The target is a bacterial metalloregulator of the ArsR/SmtB transcription factor family, possibly just one domain of it: MERTAQFFKALSDETRLRIIVLLTRGELCVCDVMEVLGEPQSKVSRHLAYLKHSGLTHSRRVGVWMHYSLRKPGDRVHRTLVDFLKGTLSHLPQFQKDRERLLELKRQGGCKAAVKPKGGRWFKGRTAKKSAASRPIDQV

The starting design is a 64-residue minibinder: PNFAEREFRKLKKKFRNFVLKTISIVGGKGADEIIKPARKILRILYEEVKREYGEIDESELKLL

Backbone model:
């Protein structure tokens, strides 16, 4: 009972809703979440900690970054919540925009490029070899 | 109702069903502690649909 109210309280914030819906797609590094939301690390980390303490997410350390994922549902209420997130919320426009931003980020190398300094820009490098198009007998 | 109100009503029905199902699972005990934050969530969803699709009368914010 008290845990059920904690789930709803944890989700009564737009930023936390966006984060939790993103996590329905799999584990994310804090830096992925920062980039998709356009929010600073301190704010994102606080919201992720809130979600963890509410029992909705699990975290693990990977290098200097924390990674977050949805906890496996432990009861019917938890499962009902996850089904609502995936089946209903994930289709709303803002959450679709967030998902599209995440997919774009992952195509660009994602958070592993986030060895970026504090306040620095994310790694933007793409290998010039992405284009094997020089292979087609363009010699002609 | 306008397009935005129709879209919001579809969403609200699914959200209401989720809230009621949750209350049923826990046997109705503590429903007030669920409904209050659920209204906050509904307002977030309302603002999202408004932002995307246009004006929605505030009477639509009634959850139950």
């Amino acid at each position: 009972m008290e845990r059920t109210a904690q789930f709803f309280k944890a989700l009564s914030d737009e930023t936390r809703l966006r984060i939790i819906v993103l996590l329905t797609r799999g584990e994310l590094c804090v830096c992925d979440v920062m980039e998709v939301l356009g929010e600073p690390q301190s704010k994102v980390s606080r919201h992720l900690a809130y979600l963890k303490h509410s029992g909705l997410t699990h975290s693990r350390r990977v290098g200097v970054w924390m990674h977050y994922s949805l906890r496996k549902p432990g009861d019917r209420v938890h499962r009902t919540l996850v089904d609502f997130l995936k089946g209903t919320l994930s289709h709303l426009p803002q959450f679709q925009k967030d998902r599209e931003r995440l997919l774009e980020l992952k195509r660009q190398g994602g958070c592993k490029a986030a060895v970026k300094p504090k306040g620095g820009r994310w790694f933007k490098g793409r290998t010039a070899k992405k284009s094997a198009a020089s292979r087609p007998i363009d010699q002609v | 109702p306008n397009f935005a109100e129709r879209e919001f009503r579809k969403l609200k029905k699914k959200f209401r069903n989720f809230v009621l199902k949750t209350i049923s699972i826990v046997g109705g005990k503590g429903a007030d502690e669920i409904i209050k934050p659920a209204r906050k969530i509904l307002r977030i969803l309302y603002e999202e649909v408004k932002r995307e699709y246009g004006e929605i009368d505030e009477s639509e914010l009634k959850l139950l």

Two binder helices lie across a largely hydrophobic site that includes the target's F8, L11, V77, L81, F84, L89 and L92. The target's charged E14, R76 and K97 sit around its edges. All structures and outcomes here are computed, and none has been checked by experiment. Mutations always refer to the binder, and each mutant is compared with the current lead, initially the starting design.

What happens with L11→A in the first helix and K40→A in the second? The pair is predicted to destabilize the complex severely. The binder's L11 lies against the target's L92, and its K40 against the target's S12, but the mutant cannot be placed reliably on the target. Alanine probably leaves too little side chain for packing, though either mutation could be responsible.

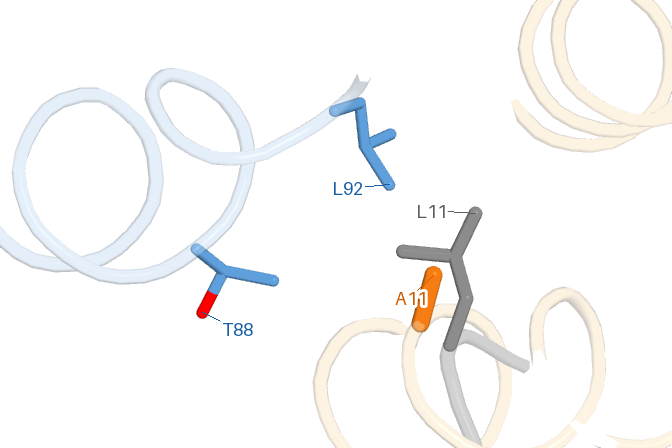
L11→A is shown near the target's T88 and L92, with the old side chain gray, the new one orange and target residues blue. These views use one predicted model apiece and draw its polar contacts as dashes; the text counts only contacts that most of the models share.

How does K21→E, a charge reversal in the first helix, fare? It is predicted to stabilize the complex, and the mutant becomes the current lead. Lysine rests against the target's T80. Glutamate keeps that contact and adds a salt bridge to the target's R76, so the gain plausibly comes from placing a negative charge beside a positive one.

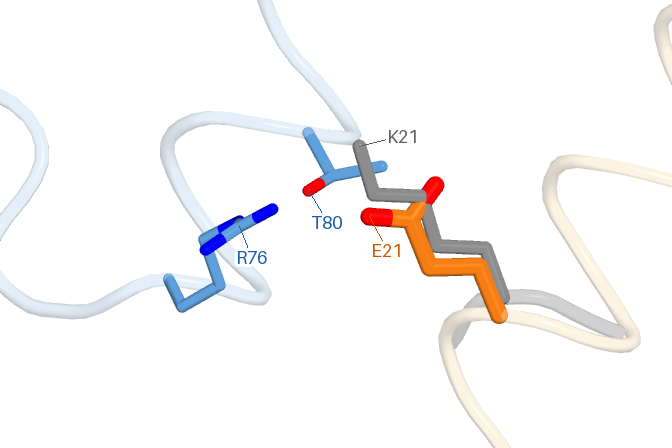
K21→E is shown with the target's R76 and T80.

What of V19→R together with E21→M, both in the first helix? This mutant is far inferior by the score, and no dependable binding arrangement emerges. Methionine cannot reproduce glutamate's salt bridge to the target's R76, while arginine puts a large, charged group where valine only grazes the target's F8. Either change, or both, might do the damage.

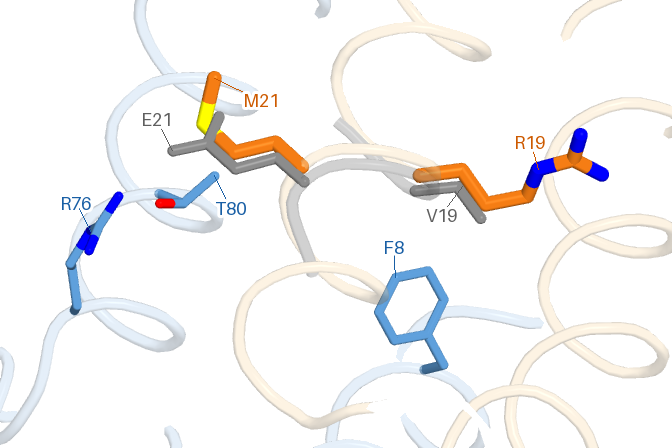
E21→M and V19→R are shown with the target's F8, R76 and T80.

Does E33→F, in the second helix, change anything? The score stays about level, so the current lead stands. Glutamate and phenylalanine both merely brush the target's A5. The position seems too peripheral for an aromatic ring to find useful packing.

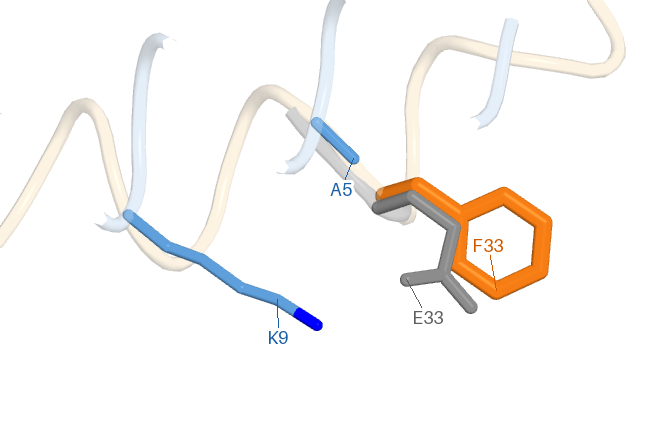
E33→F is shown with the target's A5 and K9.

What does E21→S do on its own? A large destabilization of the complex is predicted. Serine makes no lasting contact with the target, giving up both the salt bridge to R76 and the packing against T80. The original lysine also reaches the target's T80, which suggests that length matters here as well as charge.

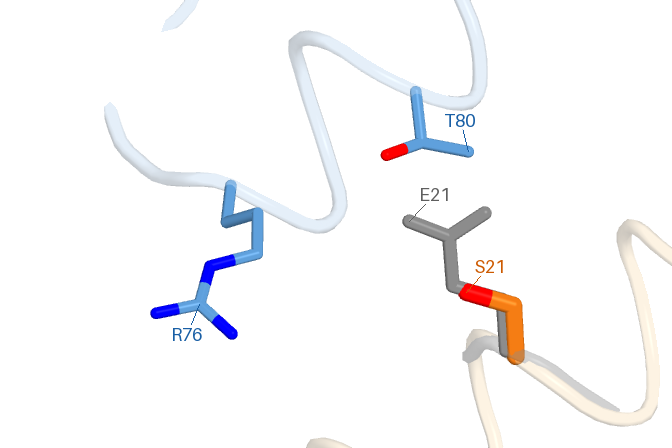
E21→S is shown with the target's R76 and T80.

How do F15→I and I25→V fare together in the first helix? By the score, the mutant is much inferior. Isoleucine 15 still meets the target's F84, but valine 25 keeps only the target's V77 and loses R76. The binder's F18 also slips off the target's F84, though it gains V77. Two smaller side chains may loosen this helix's fit, but their effects cannot be separated.

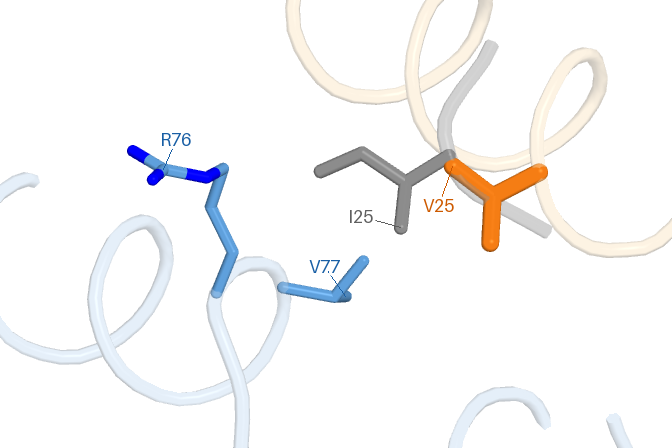
I25→V is shown with the target's R76 and V77.

What follows from L11→F in the first helix and P37→Y in the second? The pair is predicted to stabilize the complex, making this mutant the current lead, with E21 retained. Where leucine meets only the target's L92, phenylalanine also reaches F84, T88 and L89. Tyrosine keeps proline's contacts with the target's F8 and K9 and adds M1 and S12.

Both rings cover more surface, and removing a proline may also steady the second helix. These are plausible reasons for the gain, but neither mutation can claim it alone.

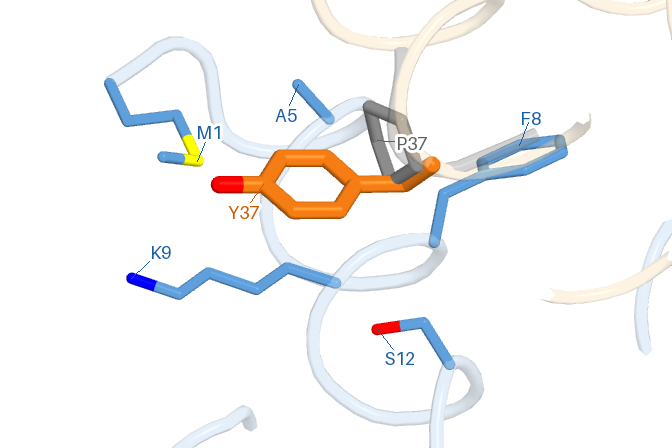
P37→Y is shown with the target's M1, A5, F8, K9 and S12.

What happens when I25→V is paired with Y37→R? The prediction is a strongly destabilized complex. Valine again loses the target's R76. Arginine keeps the target's F8 and K9, but gives up M1 and S12 and brings its positive charge close to that of K9. Repulsion and reduced packing could both contribute.

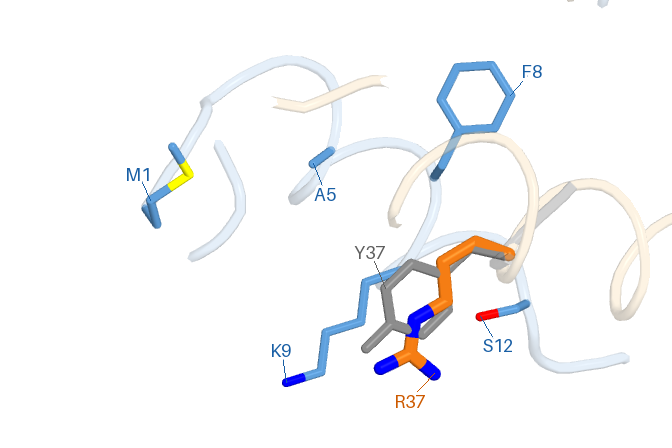
Y37→R is shown with the target's M1, A5, F8, K9 and S12.

How does the combination of T22→F and I34→L, one in each helix, perform? It scores as far inferior to the current lead. Threonine 22 touches only the target's F8, whereas phenylalanine also reaches T4, V77, T80 and L81. Meanwhile, leucine 34 loses the target's A5, and the binder's Y37 loses the target's M1 and S12. The new ring may wedge its neighbors out of place, although the leucine could also be at fault. More contacts at one position need not mean a better fit overall.

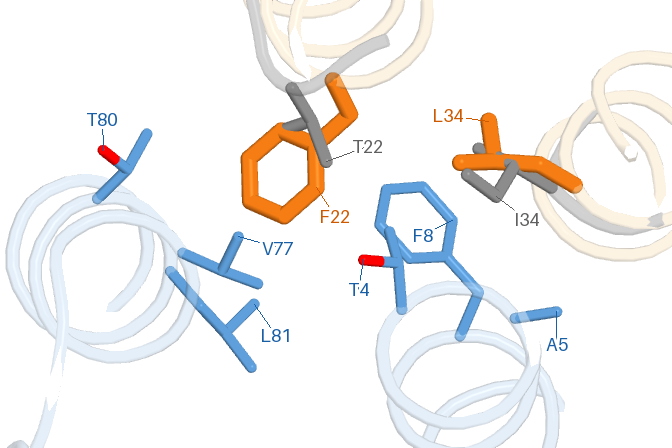
T22→F and I34→L are shown with the target's T4, A5, F8, V77, T80 and L81.

What is the effect of E48→M in the second helix? Predicted stability is essentially unchanged, and the mutation is not kept. Methionine removes a negative charge from beside the target's E14, retains packing against E14 and Q94, and adds R18 and F95. These contacts look favorable and do not explain the flat result.

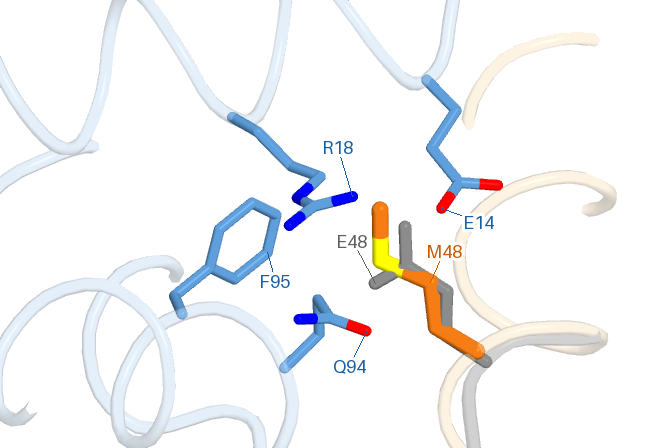
E48→M is shown with the target's E14, R18, Q94 and F95.

What about V26→L, late in the first helix? The mutant is neither superior nor inferior by the score, so valine stays. Leucine keeps the contact with the target's T4 and extends to V77, while the binder's Y37 loses the target's S12. There appears to be room for the extra carbon but little reward for it.

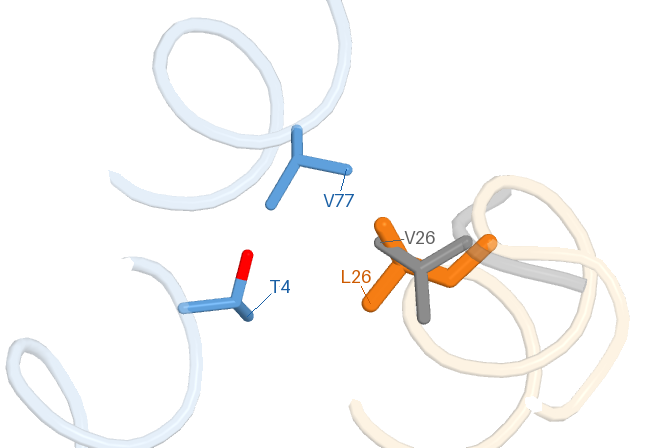
V26→L is shown with the target's T4 and V77.

How does F18→W, within the first helix, compare? It roughly ties with the current lead and is not carried forward. Both rings lie against the target's F8, T80, L81 and F84. This hydrophobic patch seems to accept either aromatic side chain, with no advantage for the larger one.

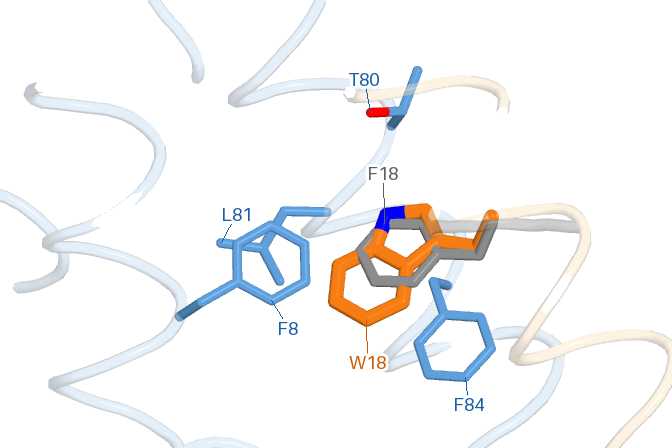
F18→W is shown with the target's F8, T80, L81 and F84.

What does V49→A do in the second helix? It is predicted to destabilize the complex greatly. Valine has only a glancing contact with the target's L92, yet the mutant binds in a different arrangement in the model, with alanine just brushing the target's M1. So slight an original contact hardly explains this. Valine may instead support the binder's own fold.

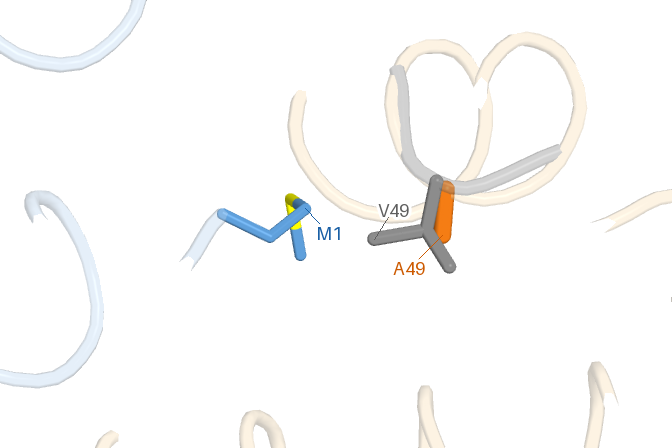
V49→A is shown near the target's M1, with the old binder laid onto the new pose.

Does E52→Q, further along the second helix, make a difference? Very little by the score, and glutamate is retained. Both side chains rest on the target's P93, and the salt bridge to the target's K97 becomes a hydrogen bond. A neutral polar partner apparently serves that lysine about as well.

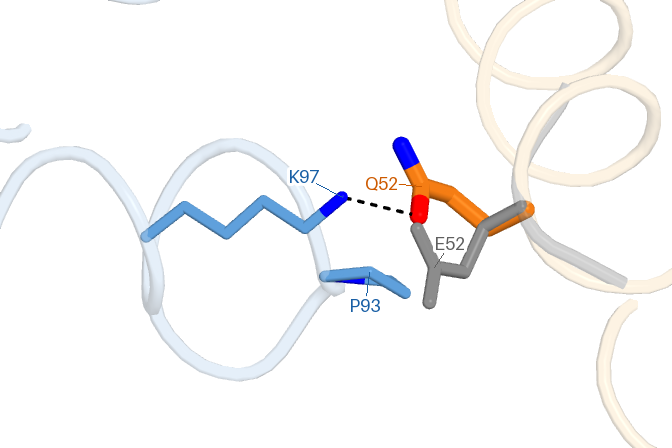
E52→Q is shown with the target's P93 and K97.

How does L45→I fare in the same helix? The complex is predicted to be about as stable as before, leaving the current lead in place. Both isomers contact the target's L89, L92 and F95, suggesting that this patch tolerates either branching pattern.

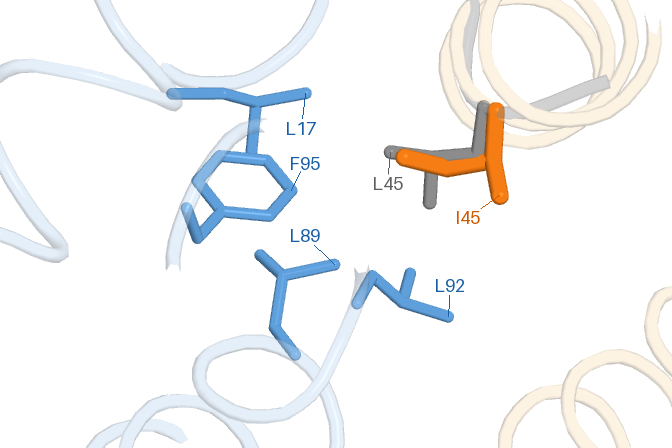
L45→I is shown with the target's L17, L89, L92 and F95.

What comes of T22→V in the first helix? The mutant is inferior by the score. Valine swaps threonine's hydroxyl for a methyl group and still meets the target's F8, so the contacts offer no explanation. The hydroxyl may have a role that neither valine nor phenylalanine can fill.

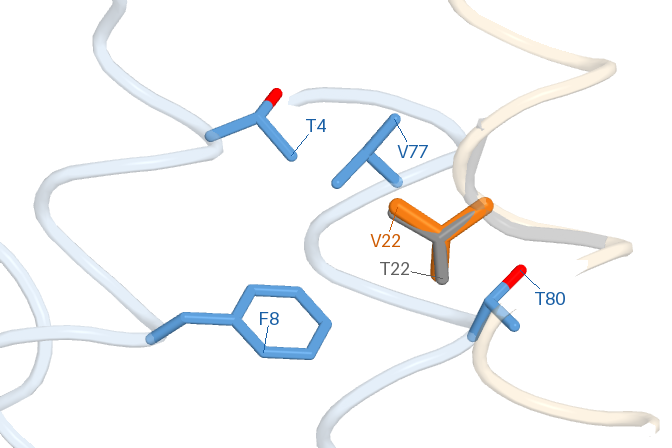
T22→V is shown with the target's T4, F8, V77 and T80.

The best design overall carries L11→F, K21→E and P37→Y. It is far superior to the start by the score, and its interface is predicted with confidence: PNFAEREFRKFKKKFRNFVLETISIVGGKGADEIIKYARKILRILYEEVKREYGEIDESELKLL

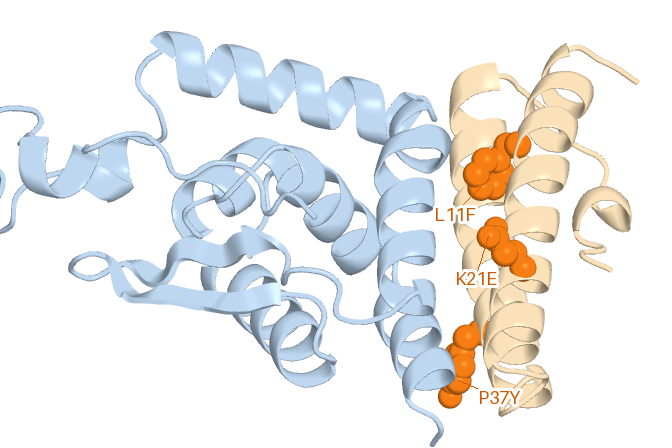
The whole final complex is shown with the target pale blue, the binder pale orange and side chains that differ from the start as orange spheres.

The predictions favor broad hydrophobic coverage of this target. Aromatic residues at binder positions 11 and 37, tested as a pair, cover the target's F84 to L92 patch and its N-terminal helix. Position 18 takes phenylalanine or tryptophan, and position 45 leucine or isoleucine. The binder's F15, I25, I34, I41 and I44 complete much of the packing, though none was varied alone. Position 21 does best with glutamate, which rests on the target's T80, although its salt bridge to R76 is absent from the final model. Position 52 can meet the target's K97 with either glutamate or glutamine.

The predictions also favor keeping the binder's T22 and V49 and avoiding serine at 21. On the weaker evidence of paired mutations, they argue against shrinking positions 11, 15, 25 or 40, placing a bulky ring at 22, or putting a positive charge at 37 beside the target's K9.